The starting design is a helical minibinder of 93 residues, set against a cupin domain-containing protein from the Terrabacteria group.

Target sequence: MMFKKIIIPKEELQFRQDGFDNKYLINEGSRAIGLFAISKNQEIPAQISAQDVCFFIIEGNIEVMLDDKNFNMKEGELLLIPKQTAYTVKMIEDTKFLTVRM

Starting binder sequence: SELSRSYVQVGILIHLAGGDDEEEFKAAMEQIKKILKKVSDERIYRFIARNLKKMAEDNKEAALKIVKAIKRFVKKDKEASKILSEAEKEIKQ

The predicted pose of the binder on its target:
């Protein structure tokens, strides 16, 4: 837990050779804030989350495909996905992003 | 590579399985099971162990639940079972 501490998210993890790393800032079951570093061309398979999900791009570029819309997201952009929404994510570049599940 | 893609998918599925929702847990475990049937490289179990130890830093109960479930999928694979049992023991400490 990193309370009462300034965090520079992009410095908290690095891209790994296996293409995936993450770090939990909060992981309390029903409340989660995570950082992810995922390599270019990797894909998060279709998911339907029981919770609302926030994606915030720290660096890089992703494509998020929802049922009826596609979004291209770059650094500094944030997307809110309501619970029970099917989505997929593709890394257009090596990407670091933050998620909030609530 | 297919192995690298499997790491990313399993890493995300472990993250999702760490929440409180039983349907998300079951769905994630089914997807992990399918991936593990296709991947025969034992390095994926070292990757799983790494991710579960990291999860355990903040959510030991979730990490233990997941490692126990995955061990059931691979109980006939002695090397996979050894890697996961060592991870489970370390998490319990």

Its first helix lies across the target's strands, with Val8, Ile12 and His15 covering a patch that includes the target's Phe20, Tyr24 and Phe36. Binder Glu24, in the second helix, pairs with target Arg101, while the third helix presents Arg50 and Lys54 to the target's acidic Asp18 and Asp21. All structures and outcomes described here are computed, and none has been measured. Each mutant is compared with the baseline, the best design up to that point.

The first mutation, D20Y, replaces a binder loop aspartate that rests on target Gly29 and hydrogen bonds to the backbone of Ser30. Its predicted effect is to leave binding essentially as it was. The tyrosine lies against target Gly29 and Gln51 and forms a backbone hydrogen bond with Gly29, which may offset the lost bond to Ser30.

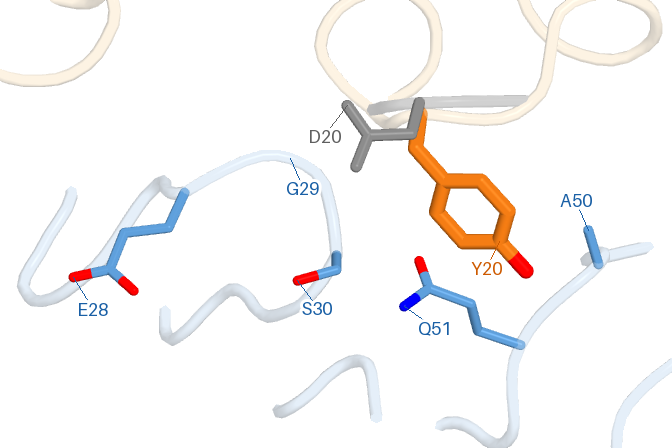
D20Y beside target Gly29, Ser30 and Gln51, with the old side chain in gray, the new one in orange and target residues in blue. In every panel, a dashed line is a polar contact in that particular model; only those that persist from model to model count as bonds in the text.

L16M alters a first-helix leucine that leans on target Gln47. In the model, this mutation has a neutral influence on binding. Methionine reaches target Ser49 and Arg101 instead, apparently exchanging one modest contact surface for another.

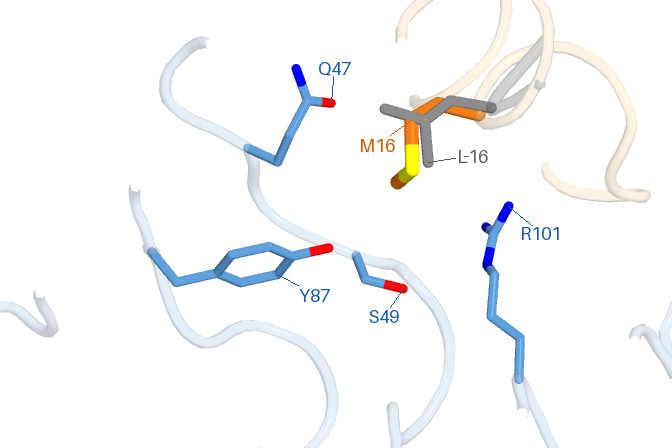
L16M with target Gln47, Ser49 and Arg101.

F47I removes a third-helix ring that sits against target Asp18 and Phe20. The mutant is predicted to bind about as well as the baseline. Isoleucine makes no lasting target contact, and the binder shifts: its Ser4 and Tyr7 lose their contacts, while Ile12 reaches target Ile38 and His15 hydrogen bonds to target Asn22. These gains may balance the losses.

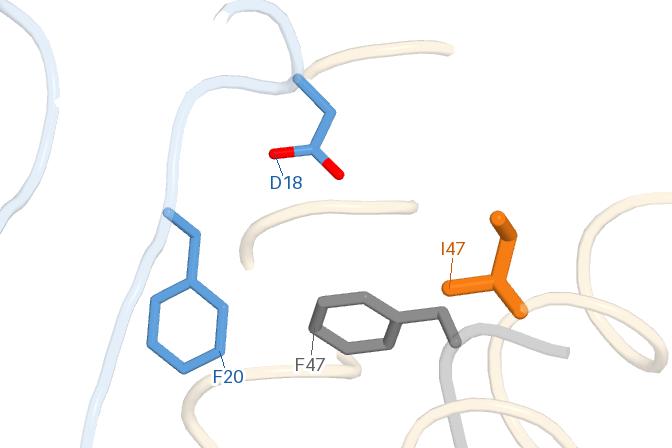
F47I with target Asp18 and Phe20.

G11W places tryptophan in the first helix, where glycine only grazes target Phe20. The result is a large drop in predicted binding. The model finds no reliable placement for the binder, so new contacts cannot be read. Glycine probably lets the helix lie close over Phe20, leaving no room for an indole ring.

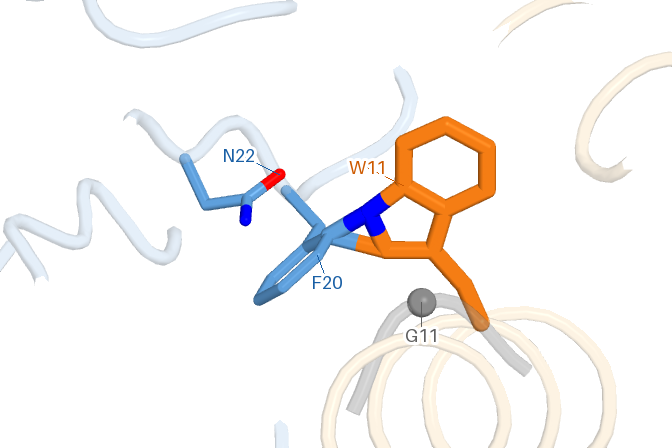
G11W with target Phe20 and Asn22.

N51D converts a third-helix asparagine, in light contact with target Phe20 and Asn22, to its charged counterpart. This mutation strongly disfavors modelled binding. Aspartate holds no steady contact, and although binder His15 and Gly18 gain hydrogen bonds, Ser4 loses its own and Val8 leaves target Ile38. A carboxylate is plausibly costly to bury beside Phe20, on a stretch of target that is already acidic.

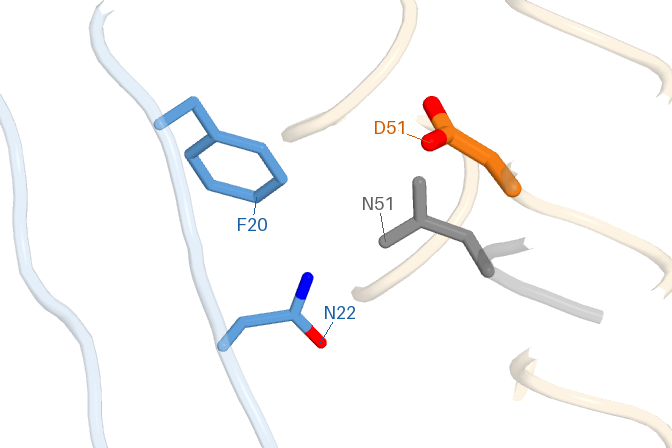
N51D with target Phe20 and Asn22.

F47Y adds a hydroxyl to the binder ring that meets target Asp18 and Phe20. For this mutant, the computed interface binds worse. Tyrosine only brushes those residues, and the binder shifts much as it does with isoleucine. The shift alone therefore cannot explain the penalty, which may come from fitting a longer, more polar side chain into this space.

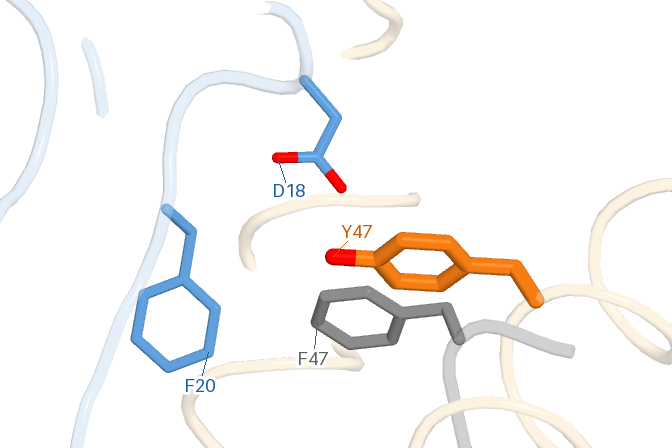
F47Y with target Asp18 and Phe20.

E24A truncates the second-helix glutamate, which forms a salt bridge with target Arg101, rests on Ala50 and hydrogen bonds to its backbone. The mutation reduces predicted binding. Alanine has no stable target contact, and binder Asp20 also loses its bond to target Ser30, suggesting that the glutamate steadies the neighbouring loop as well.

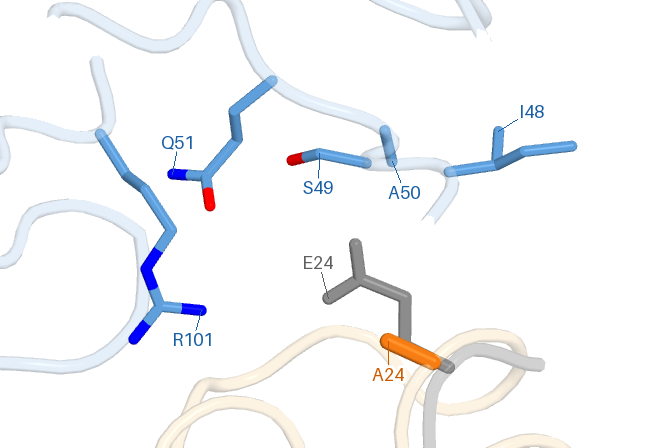
E24A with target Ser49, Ala50 and Arg101.

S4T adds a methyl group near the start of the first helix, where serine hydrogen bonds to target Gln42 and the backbone of Asp18. This mutation favors binding in the model and becomes the baseline. Threonine only skims target Asp18, Gly19 and Gln42, without keeping those hydrogen bonds, so the contacts do not explain the gain.

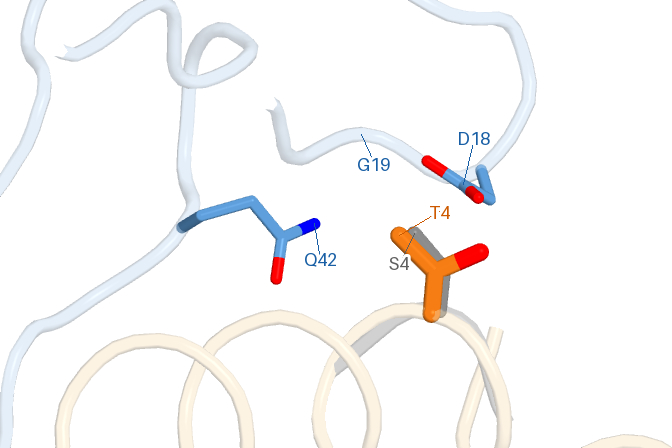
S4T with target Asp18, Gly19 and Gln42.

R50W, made on the S4T baseline, replaces a third-helix arginine that forms salt bridges with target Asp18 and Asp21 and bonds to the backbone of Phe20, but also lies against the like-charged Arg16. The mutant is expected to bind much as before. Tryptophan rests on target Arg16 and Asp21; binder Lys54 gains a hydrogen bond to target Asn22, and Phe47 leaves target Asp18. Relief of repulsion and new packing may repay the lost salt bridges.

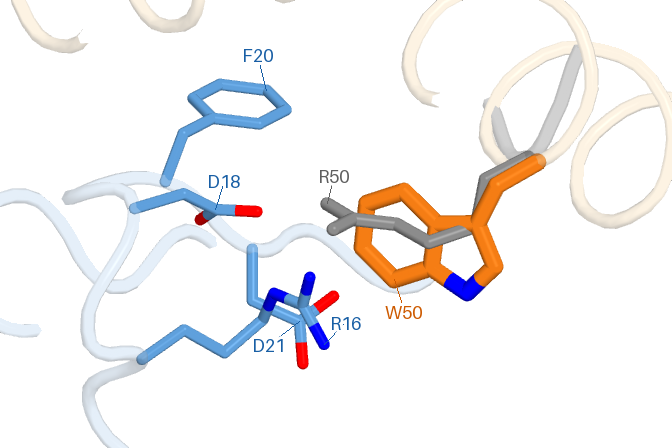
R50W with target Arg16, Asp18, Phe20 and Asp21.

L16M is now made on the S4T baseline, where the binder's leucine still touches target Gln47. Predicted binding is essentially unchanged. Methionine again settles on target Ser49 and Arg101, which suggests that either nonpolar side chain serves here.

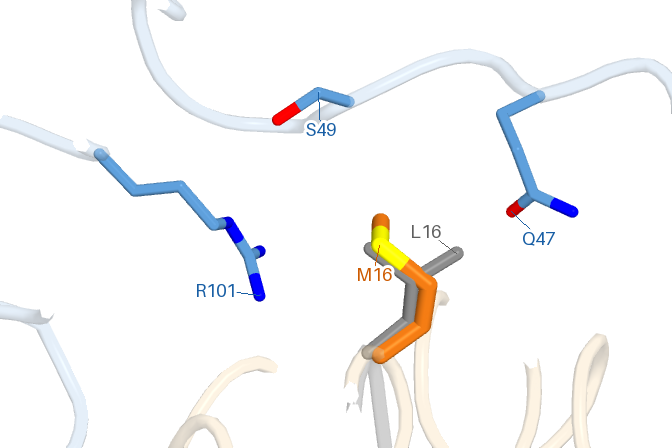
L16M with target Gln47, Ser49 and Arg101.

E24S shortens the binder glutamate, which in this baseline hydrogen bonds to target Ser49 as well as engaging Ala50 and Arg101. The mutation disfavors computed binding. Serine makes no persistent contact, and binder Asp20 exchanges its bond to target Ser30 for a backbone bond to Gly29, while His15 gains one to target Tyr24. Since serine and alanine both fall short, the position seems to need glutamate's reach, its charge, or both.

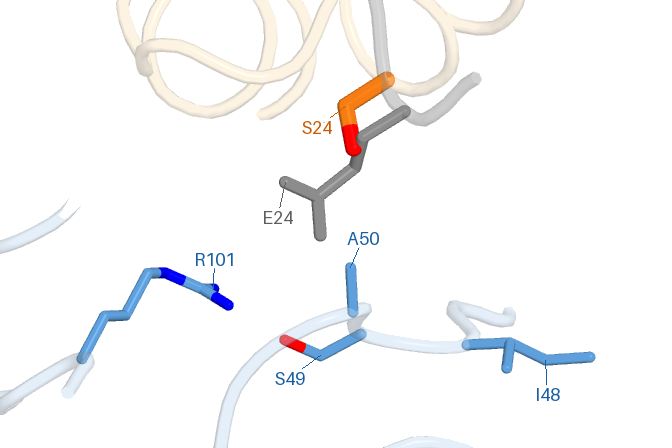
E24S with target Ser49, Ala50 and Arg101.

K54I removes a third-helix lysine that pairs with target Asp21 and hydrogen bonds to the backbone of Asn22. The modelled interface binds about equally well. Isoleucine packs against target Tyr24, to which binder His15 now hydrogen bonds, while Arg50 loses its links to target Asp18 and Phe20. Nonpolar contact with the ring appears to compensate for the missing charge pair.

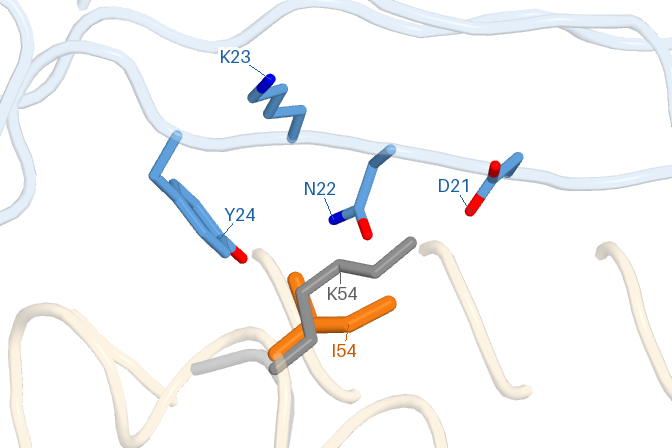
K54I with target Asp21, Asn22 and Tyr24.

H15Y enlarges the first-helix residue that lies on target Tyr24 and Phe36. The mutation boosts predicted binding and is carried forward with S4T. Tyrosine keeps both aromatic partners, extends to target Arg101 and hydrogen bonds to Thr99. Nearby, binder Ile12 reaches target Ile38, the backbone of Leu16 bonds to target Arg101, and Lys54 settles on target Tyr24. The larger ring probably covers the strand surface more fully while giving its hydroxyl a polar partner.

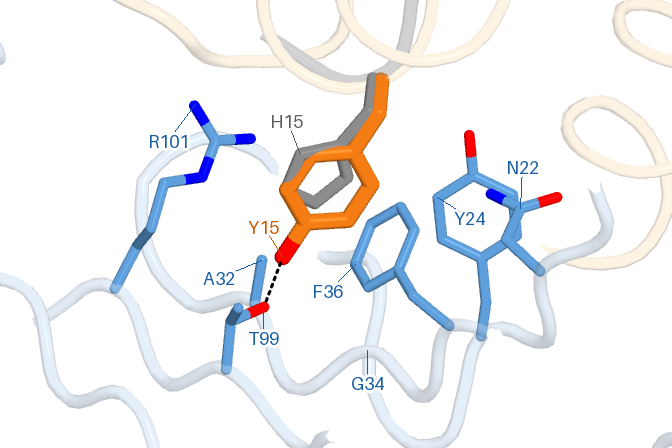
H15Y with target Tyr24, Phe36, Thr99 and Arg101.

M55Q puts an amide in place of a third-helix methionine that rests on target Tyr24. Its influence on predicted binding is roughly neutral. Glutamine keeps that packing and hydrogen bonds to Tyr24 and, through its backbone, to target Asn27. Binder Tyr15 reaches target Ala32, but Ile12 leaves target Ile38 and Glu24 loses its bond to target Ser49, so gains and losses may cancel.

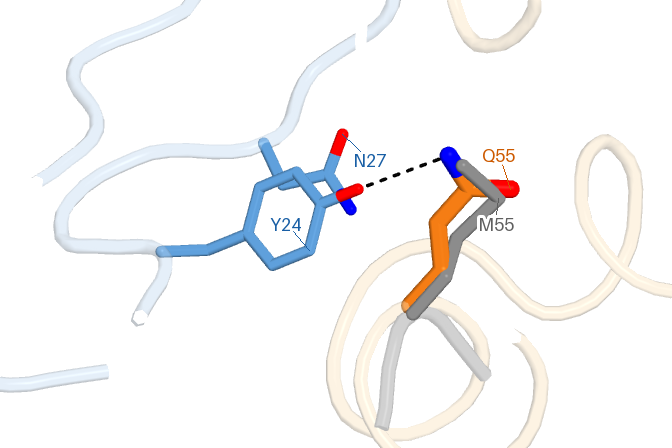
M55Q with target Tyr24 and Asn27.

R50Y replaces the binder arginine, which now pairs with target Asp18 while remaining close to Arg16. This mutant is predicted to bind much like the baseline. Tyrosine lies against target Arg16 and hydrogen bonds to Asp21, although several contacts elsewhere lapse, including that of binder Ile12 with target Phe36. As with tryptophan, a ring seems a fair exchange for a charge that is both attracted and repelled.

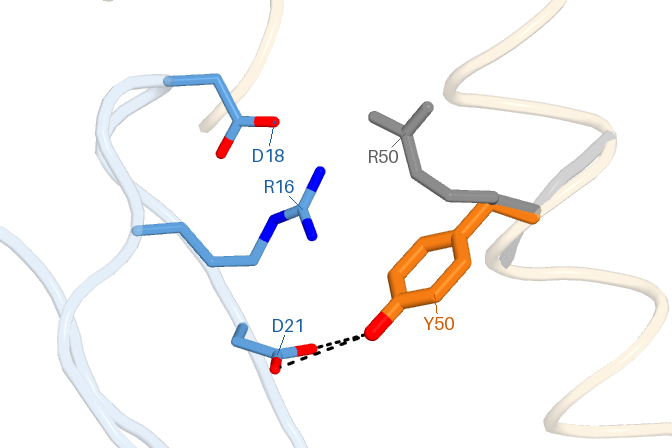
R50Y with target Arg16, Asp18 and Asp21.

T4N changes the binder threonine that lightly touches target Asp18, Gly19 and Gln42. The mutation lowers computed binding. Asparagine packs against Asp18, while the distant binder Asp58 loses its hydrogen bond to the backbone of target Met1. The local contacts offer no clear cause, but closer contact at position 4 is evidently no advantage in itself.

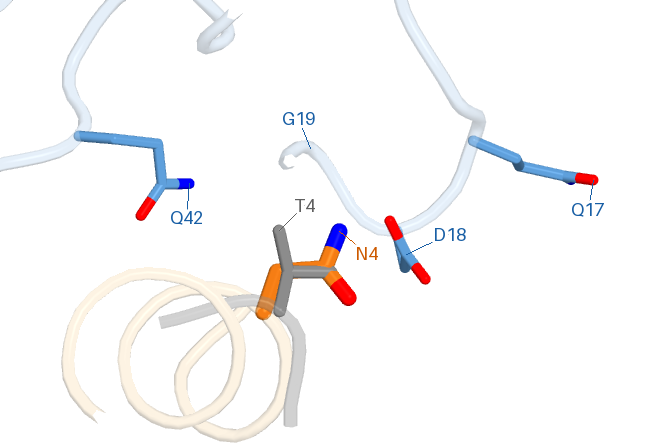
T4N with target Asp18, Gly19 and Gln42.

N51Q lengthens by one methylene the binder amide that only just reaches target Phe20 and Asn22. This mutation favors predicted binding and joins the baseline. Glutamine packs on Phe20 and hydrogen bonds to Asn22. Binder Lys54 also gains a bond to Asn22, Tyr15 reaches target Ala32 and Asp20 bonds to the backbone of target Gly29, though Phe47 leaves target Asp18. The extra length likely closes a gap without the charge that aspartate brings.

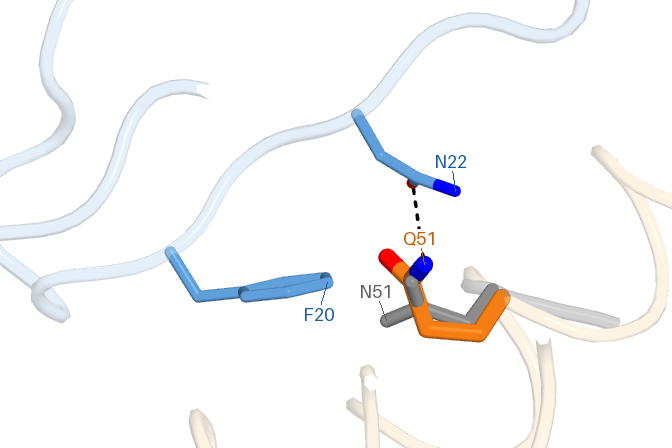
N51Q with target Phe20 and Asn22.

K54S shortens the binder lysine, which by now pairs with target Asp21, hydrogen bonds to the side chain and backbone of Asn22, and lies across Asn22 and Tyr24. For this mutant, the interface is predicted to bind worse. Serine scarcely reaches Tyr24, and the contacts of binder Tyr15 with target Ala32 and Asp20 with target Gly29's backbone are lost. Unlike isoleucine, tested on an earlier baseline, serine seems too small to offer packing in return for the lost polar bonds.

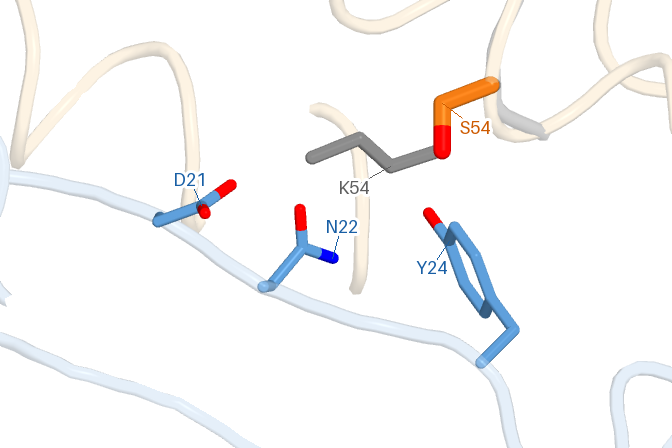
K54S with target Asp21, Asn22 and Tyr24.

The best design overall combines S4T, H15Y and N51Q. Its predicted binding is far better than that of the starting design, and its interface is modelled with confidence.

Final binder sequence: SELTRSYVQVGILIYLAGGDDEEEFKAAMEQIKKILKKVSDERIYRFIARQLKKMAEDNKEAALKIVKAIKRFVKKDKEASKILSEAEKEIKQ

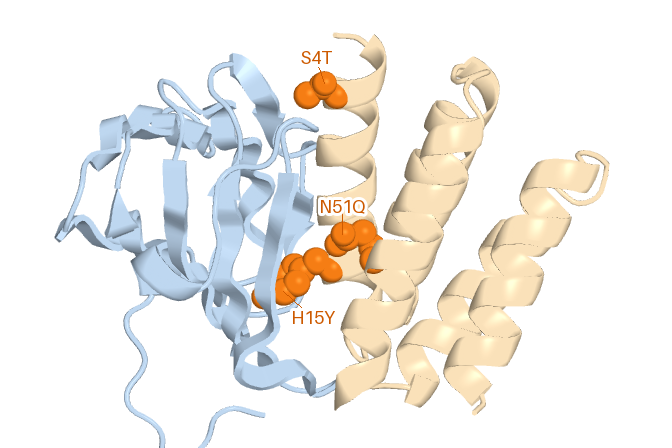
The final complex, with the target in pale blue, the binder in pale orange and the side chains that differ from the start as orange spheres.

Against this target, the predictions favor a first helix that lies close to the strands. Binder Val8 and Ile12 provide nonpolar cover around target Phe20, and tyrosine at position 15 spans target Tyr24 and Phe36 while bonding to Thr99. Glutamate at binder position 24 anchors the design to target Arg101, Ser49 and Ala50. In the third helix, position 51 does best with a long, neutral amide that reaches target Phe20 and Asn22, and position 54 appears to need either lysine's polar bonds or enough bulk to pack on target Tyr24. Threonine is preferred at position 4, for reasons that remain unclear.

Binder positions 16, 20, 50 and 55 accept the substitutions tested with little predicted change, so an added hydrogen bond or a lost salt bridge is not enough to judge a mutation. The models weigh against a bulky residue in place of Gly11, a negative charge at 51, short side chains at 24 or 54, asparagine at 4 and tyrosine at 47.